# Substitutions in a minibinder against a putative pre-16S rRNA nuclease

The target was a putative pre-16S rRNA nuclease from Planctomycetota. Its binding site combined a loop and the adjoining strand with a largely hydrophobic helical surface, bordered by charged side chains.

Target sequence: MARILGVDFGSRRVGLAVSDPSGRIASPLTTLEVPKNPSALLQLVLREARAWEAGEIVLGLPLNMDGSEGPQARRTREFGASLARAGGIPVRYWDERLSSHAAKDSLDQTGMSRDWKRSRIDTVAAAVILQSCLDALASSNNADEPPAEPAD

The starting binder, with 73 residues and three helices: DEEILDLFEEKIEEARTPEEAAAAILHLAMRYQRRRRAGRLSPASKRRYRRLRRVAFRKFDEFAEEERRRRRR

Predicted starting complex, target first:
Amino acid sequence: MARILGVDFGSRRVGLAVSDPSGRIASPLTTLEVPKNPSALLQLVLREARAWEAGEIVLGLPLNMDGSEGPQARRTREFGASLARAGGIPVRYWDERLSSHAAKDSLDQTGMSRDWKRSRIDTVAAAVILQSCLDALASSNNADEPPAEPAD
Amino acid sequence: DEEILDLFEEKIEEARTPEEAAAAILHLAMRYQRRRRAGRLSPASKRRYRRLRRVAFRKFDEFAEEERRRRRR
Repeated sequence: MARILGVDFGSRRVGLAVSDPSGRIASPLTTLEVPKNPSALLQLVLREARAWEAGEIVLGLPLNMDGSEGPQARRTREFGASLARAGGIPVRYWDERLSSHAAKDSLDQTGMSRDWKRSRIDTVAAAVILQSCLDALASSNNADEPPAEPAD
Repeated sequence: DEEILDLFEEKIEEARTPEEAAAAILHLAMRYQRRRRAGRLSPASKRRYRRLRRVAFRKFDEFAEEERRRRRR
């Protein structure tokens, strides 16, 4: 099995996470500051994907709460198309509405400092988005978990 | 569930940053809630989830404190 790279694409920062080789557990990797040159961000993400030999990229899709796409979701899809074209790696979009919000709420309960969260929340969120996708894929393949919690 | 918890335990043991520990805490909490809602938690699994979360919290606290000390210097 190849590793999967998780990406939380933001306007100022991009969070990265990576799976283990069996595609079961997501771990946070790093947070990238979005450079002024858009092609530089693309290359930084592809460098990580190549370094980890990722066979797929999971890109969080920031839908509005009603499920509609806003400007950030459209930019995310444009970035994903660029990644797929330039890197030759399949890109999967993953709805982050509930899993990302639940992760952020749970962090507030841990007593982590506001400054730490502000600087690192994106890599943790990327890991949660990726893990949500991995769990959903495992459920559809093996069906040991109840069907009451699809990732969508 | 035992297989995935073995992997989580390994990841917690390997964690070297507050981010890694925090991610483990969140993954365990979200998975626990899903399985609890589904009624698929044995008493042994509940105890294992609690133990792993406690270890991950301890590691997070240690790493976060080390990071704060470095920033003050």

Structures and outcomes were computed rather than measured, with each effect drawn from a comparison of predicted interfaces. Every trial was built on, and compared with, the best design up to that point, called the working design.

## Trial 1: Ala22Leu and His27Gln

With Ala22Leu and His27Gln, both in helix 2, the modelled interaction got much stronger. Binder Ala22 had touched only target Val124, whereas leucine also reached Arg120. Binder His27 had hydrogen-bonded to the target backbone at Ala26; glutamine kept that bond and added another at Ala127, though it packed less widely.

Leucine plausibly filled spare space, while the flexible amide could link two stretches of backbone. Their contributions were not separated, and both entered the working design.

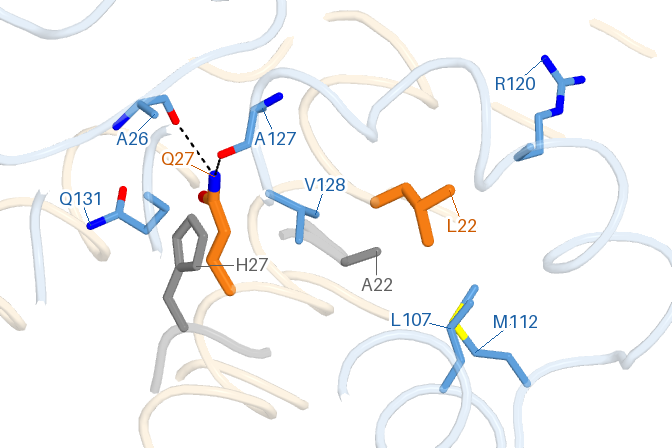
His27Gln and Ala22Leu, with old side chains gray, new ones orange and target residues blue, including Ala26, Arg120, Ala127 and Gln131. Throughout, dashed lines are the polar contacts of just the one model drawn; the text counts only contacts that most of the models share.

## Trial 2: Ile4Val, Leu22Ile, Ala29Val and Met30Ser

The predicted effect of Ile4Val, Leu22Ile, Ala29Val and Met30Ser was strongly negative, and the set was dropped. Binder Ile4, in helix 1, had rested on target Arg24 and Ile25. In helix 2, Leu22 had met target Arg120 and Val124, Ala29 had grazed target Ser106 and Thr110, and Met30 had covered a patch including target Ser99 and Val128. The variant could not be placed reliably, so lost packing and the poor fit of β-branched residues in helices remained only possible causes.

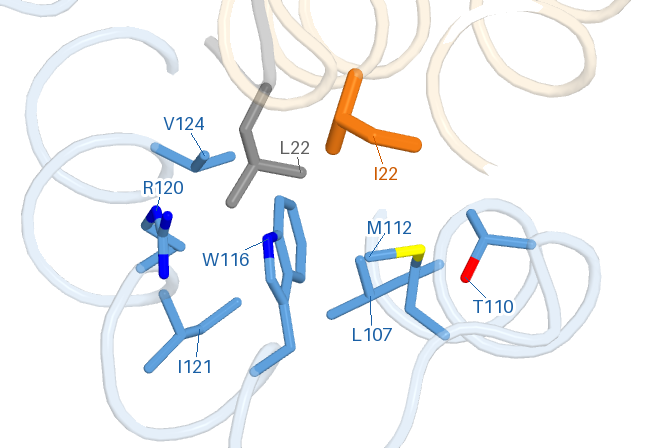
Leu22Ile among target residues including Leu107, Trp116, Arg120 and Val124.

## Trial 3: Lys11Trp and Phe57Trp

Lys11Trp and Phe57Trp made predicted binding much weaker. Binder Lys11, in helix 1, had packed against target Ile25 and hydrogen-bonded to the backbone of Ala26. Tryptophan added contact with target Ser27 but lacked that bond. In helix 3, Phe57 had touched target Thr110 and Met112, and its replacement retained only Thr110. Extra bulk apparently did not repay these losses, and neither substitution was kept.

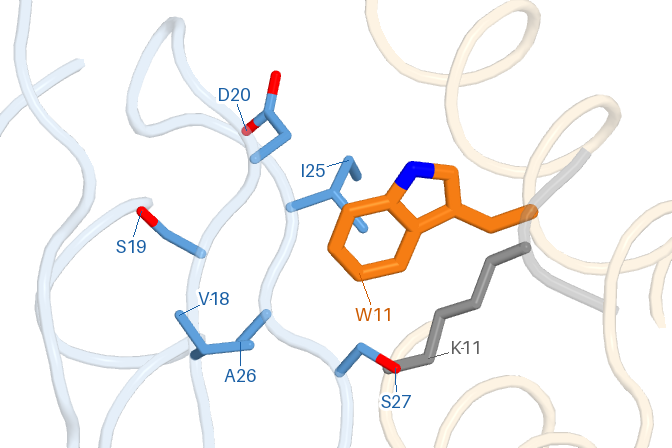
Lys11Trp beside target residues including Ile25, Ala26 and Ser27.

## Trial 4: Arg36Lys and Phe57Lys

The design carrying Arg36Lys and Phe57Lys was predicted to bind more tightly and became the working design. Position 36, in helix 2, had no lasting target contact with either residue. Lysine at 57 gave up the phenylalanine's contacts with target Thr110 and Met112, and binder Leu26 replaced Met30 against target Ala103. The aromatic ring therefore seemed dispensable, although the contacts did not explain the gain.

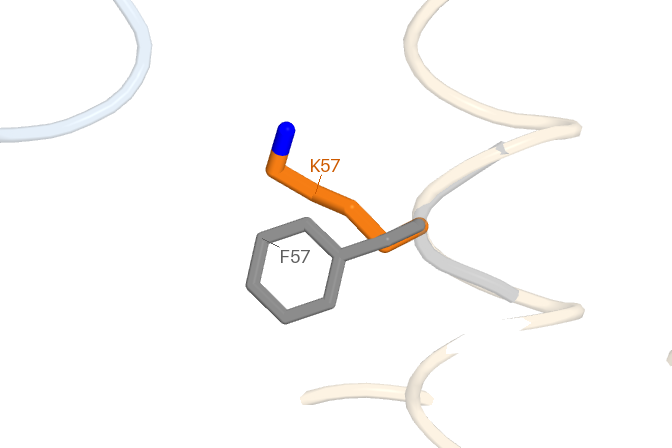
Phe57Lys, with the old binder laid onto the new pose and no target residue near enough to draw.

## Trial 5: Arg71Ala

Arg71Ala was predicted to be harmless, but it brought no benefit and was not retained. Near the end of helix 3, the arginine had only brushed target Ser113, and alanine made no consistent contact. Binder Arg68 meanwhile came to lie against target Met112. So marginal a position probably had little to lose.

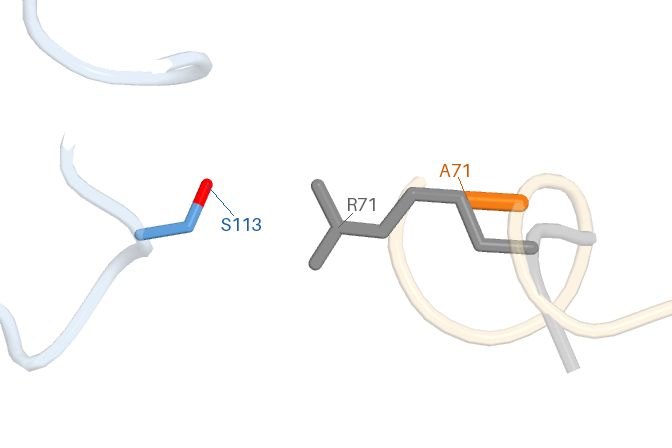
Arg71Ala near target Ser113.

## Trial 6: Ile4Met and Leu7Glu

Predicted binding was far weaker after Ile4Met and Leu7Glu, which were discarded. In helix 1, Ile4 and Leu7 had both lain against target Ile25, with the leucine also meeting target Arg24. No dependable binding arrangement emerged for the variant. A charge within this hydrophobic cluster was a plausible cause, but the pair alone could not establish it.

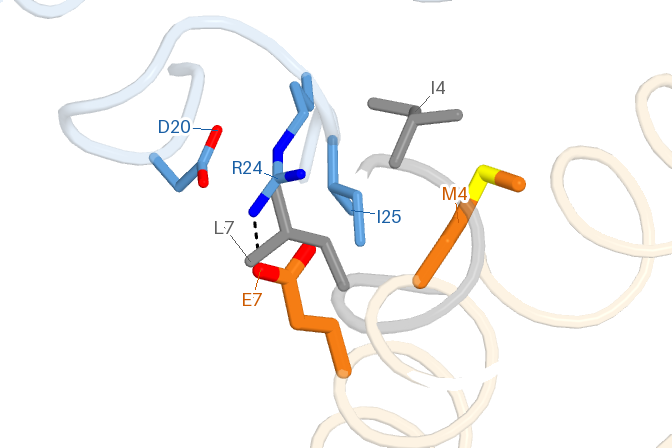
Leu7Glu and Ile4Met with target Asp20, Arg24 and Ile25.

## Trial 7: Ala64Val

Ala64Val had a positive predicted effect and joined the working design. The alanine, in helix 3, had packed against target Met112, yet valine showed no persistent target contact in this comparison. A larger hydrophobic group might suit the neighbourhood of a methionine, but the contacts here did not account for the improvement.

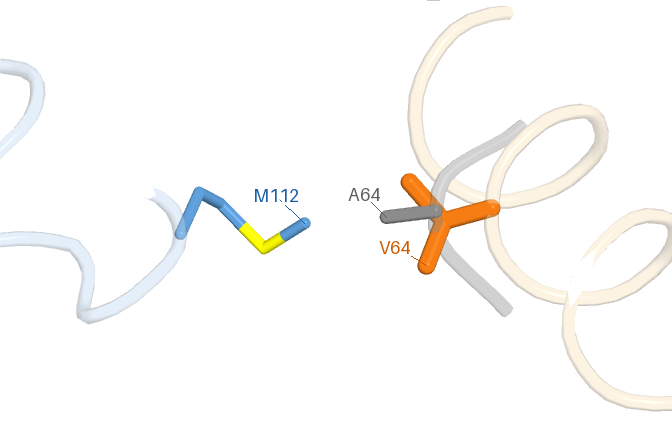
Ala64Val near target Met112.

## Trial 8: Leu7Glu

On its own, Leu7Glu was predicted to be harmful, so leucine stayed. Glutamate preserved the packing against target Arg24 and Ile25 and even formed a salt bridge with that arginine. However, it also sat close to the negatively charged target Asp20, and binder Glu19 lost contact with target Trp116. Repulsion, together with the cost of stripping water from a carboxylate, may have outweighed the new ion pair.

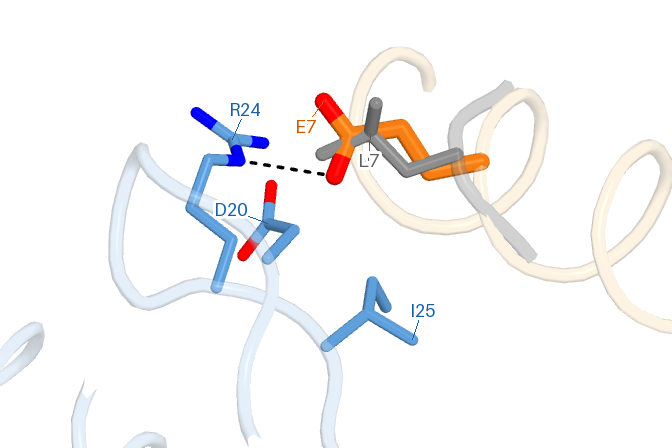
Leu7Glu with target Asp20, Arg24 and Ile25.

## Trial 9: Arg31Gln

The modelled interaction got much weaker with Arg31Gln, which was rejected. From helix 2, Arg31 had formed a salt bridge with target Asp135, a residue the shorter, neutral glutamine scarcely reached. The binder also lost contacts elsewhere, at target Trp116, Val128 and Gln131, suggesting that the ion pair helped to seat the wider interface.

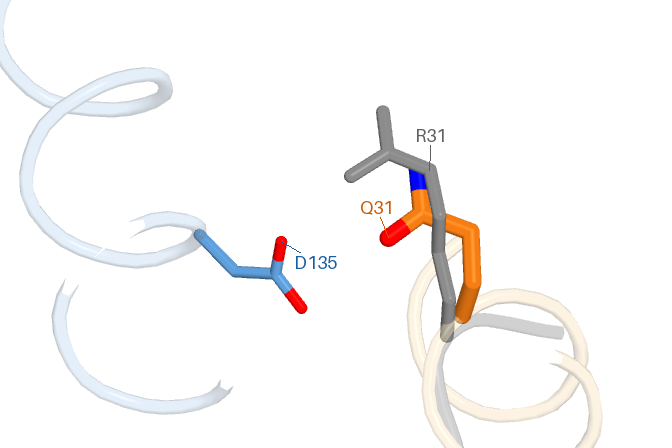
Arg31Gln beside target Asp135.

## Trial 10: Glu19Lys

The Glu19Lys variant was predicted to bind far more weakly and was set aside. Near the start of helix 2, Glu19 had made a salt bridge with target Arg120 while touching Trp116 and Val124. Lysine instead lay against target Pro28, Thr123 and Val124. Since it still found packing partners, the likeliest cause was the loss of a complementary charge opposite the arginine.

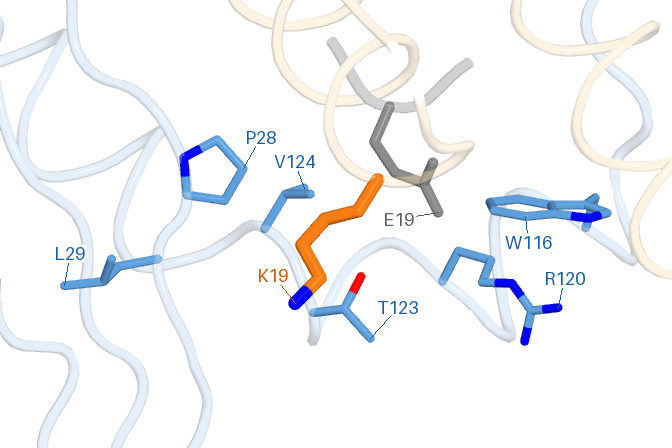
Glu19Lys among target residues including Pro28, Arg120, Thr123 and Val124.

## Trial 11: Glu3Arg, Ile25Val, Met30Asp and Ser42Thr

Together, the binder substitutions Glu3Arg, Ile25Val, Met30Asp and Ser42Thr were predicted to be helpful, and all were carried forward. In helix 1, position 3 exchanged a salt bridge with target Arg24 for one with target Asp144, although its positive charge now lay near Arg24. In helix 2, Asp30 kept methionine's contacts with target Ser99 and Val128 but not Ala102.

Binder positions 25, in helix 2, and 42, in a loop, had no regular target partner before or after. Elsewhere, new packing appeared at target Pro28, Ser132 and Asp135. The new ion pair may have contributed, but no single substitution could be credited.

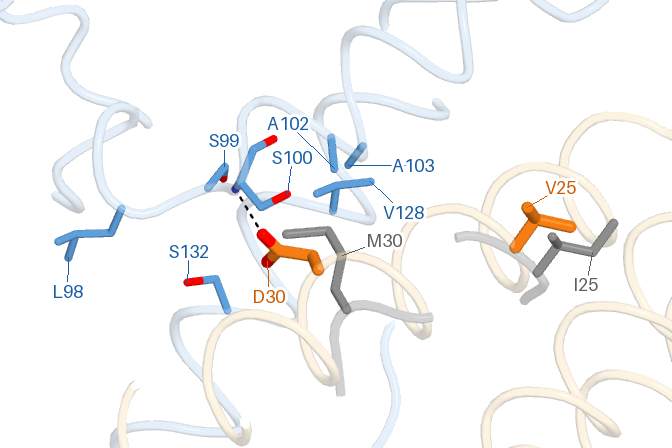
Binder substitutions Met30Asp and Ile25Val with target residues including Ser99, Ala102 and Val128.

## Trial 12: Arg35His and Ala44Gly

Arg35His and Ala44Gly left predicted binding about the same and were not adopted. Arg35, in helix 2, had made glancing contact with target Glu145, which histidine did not maintain. Position 44, in helix 3, engaged the target in neither form. Binder Arg31 lost some packing against target Asp135, apparently at little cost.

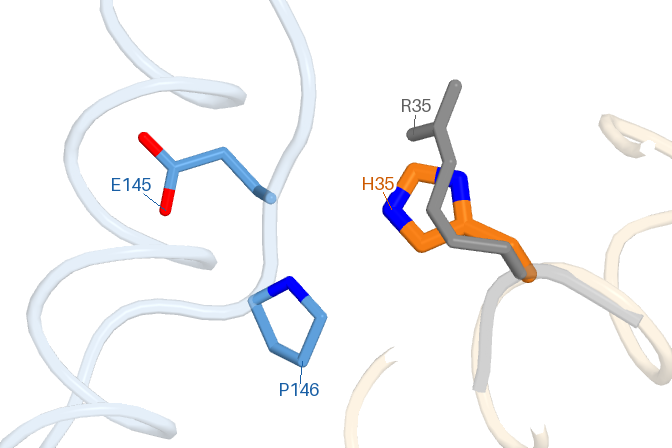
Arg35His near target Glu145 and Pro146.

## Trial 13: Val55Met

The predicted effect of Val55Met was neutral, and the working design stood. Neither side chain at this helix 3 position held a contact with the target, so the longer, more flexible methionine presumably had nothing to add.

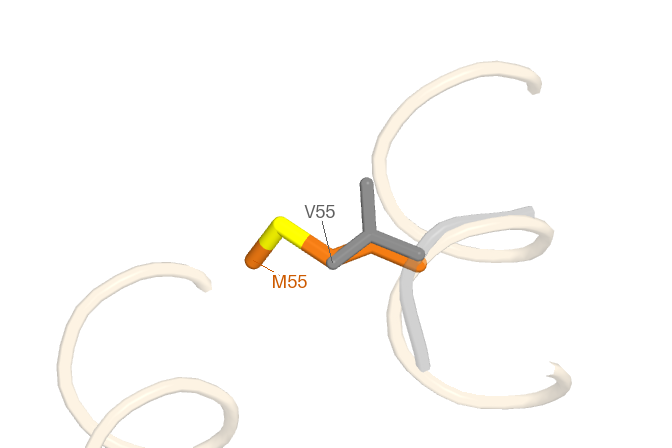
Val55Met, with no target residue close enough to be shown.

## Trial 14: Asp61Arg

With Asp61Arg the modelled interaction was essentially unchanged, and aspartate was retained. This helix 3 position lacked a stable target partner with either charge, which probably explained why the reversal was tolerated. The accompanying loss of contact between binder Leu26 and target Leu107 carried no evident penalty.

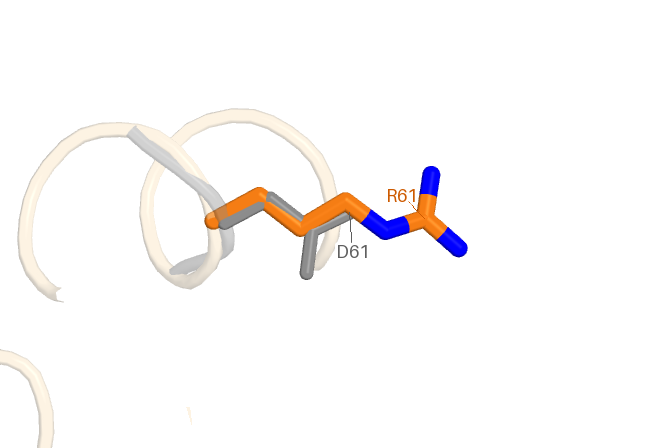
Asp61Arg, with no target residue within drawing range.

## Trial 15: Pro18Gln, Glu19Asn, Gln33Asn and Arg40Trp

Pro18Gln, Glu19Asn, Gln33Asn and Arg40Trp jointly weakened predicted binding, and none was kept. In helix 2, position 18 still touched target Trp116, and position 33 stayed out of contact. In the loop, Trp40 settled against target Glu145 and Pro147, which arginine had only skimmed.

Binder Asn19, however, retained only target Val124 as a partner, and target Arg120 lost its salt bridges to both binder positions 19 and 67. That loss was the most plausible cause, in agreement with Glu19Lys, although it was not isolated here.

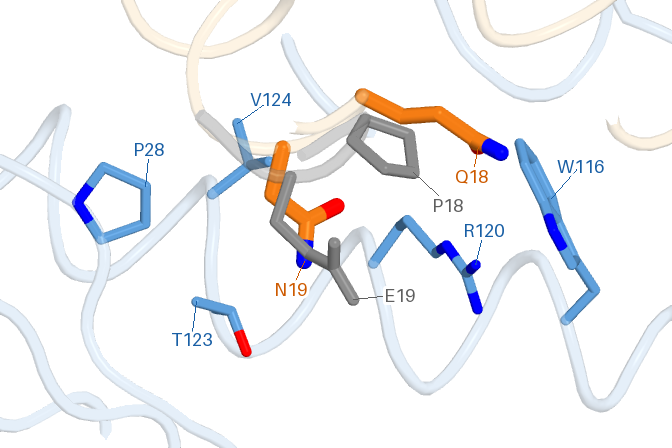
Glu19Asn and Pro18Gln with target Pro28, Trp116, Arg120, Thr123 and Val124.

## Trial 16: Arg35Tyr

The Arg35Tyr variant was predicted to bind about as tightly as the working design, which it did not replace. A faint contact with target Glu145 gave way to a faint one with Ser139, and binder Arg31 again lost packing against target Asp135. As with histidine, position 35 seemed too peripheral for its chemistry to matter much.

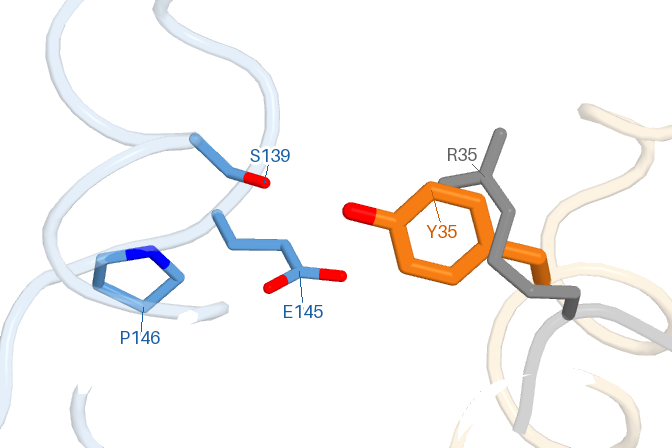
Arg35Tyr near target Ser139, Glu145 and Pro146.

## Trial 17: Leu7Ile, Phe8Ile, Thr42Asn and Phe60Ile

Leu7Ile, Phe8Ile, Thr42Asn and Phe60Ile were predicted to be very harmful in combination and were left out. Binder Leu7 and Phe8 had shared target Ile25, while Phe60, in helix 3, had leaned on target Met112 and Trp116. Binder Thr42 had no settled contact. The variant's position on the target was uncertain, so new contacts could not be read; three β-branched replacements may have disturbed both hydrophobic patches or the helices themselves.

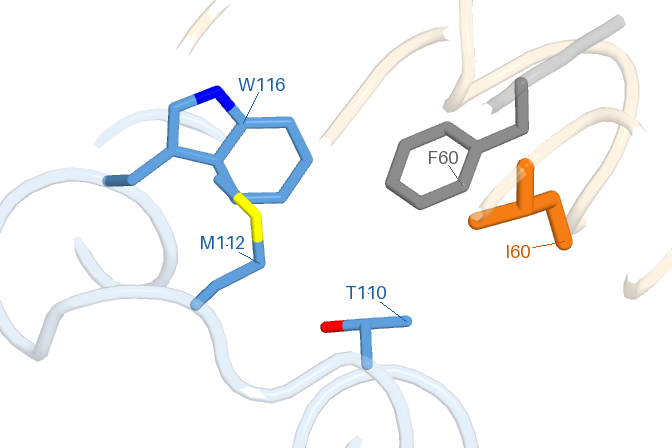
Phe60Ile with target Thr110, Met112 and Trp116.

## The final design

The best design came from trial 11, and its predicted binding was far stronger than that of the start. It carried Glu3Arg, Ala22Leu, Ile25Val, His27Gln, Met30Asp, Arg36Lys, Ser42Thr, Phe57Lys and Ala64Val. Its interface was modelled with confidence, and in this complex binder Val64 did touch target Met112.

Final sequence: DERILDLFEEKIEEARTPEEALAAVLQLADRYQRRKRAGRLTPASKRRYRRLRRVAKRKFDEFVEEERRRRRR

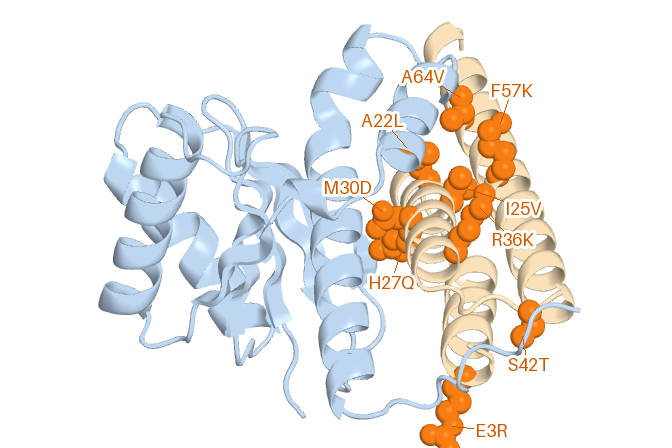
The whole final complex, with the target pale blue, the binder pale orange and side chains that differ from the start as orange spheres.

## What the predictions favored

The predictions favored a binder whose helix 2 ran across the hydrophobic surface between two complementary charges: an acid at position 19 for target Arg120, and arginine at 31 for target Asp135. Single substitutions supported both. Between them, the best design placed leucines at 22 and 26 against target Leu107, Val124 and Val128, and glutamine at 27 against the target backbone. The evidence for binder Leu22 and Gln27 applied to them as a pair.

On the flanks, the favored arrangement gathered hydrophobic binder residues 4, 7 and 8 around target Ile25 and set binder Phe60 and Val64 against target Met112. Binder positions 35, 55, 61 and 71 tolerated the substitutions tried without benefiting from them.

The predictions argued against removing the charge partners of target Arg120 or Asp135, and against an acid at binder position 7, even one that formed a salt bridge. Less certainly, because the substitutions came in groups, they also disfavored tryptophans at 11 and 57 and isoleucines in place of the interface leucines and phenylalanines.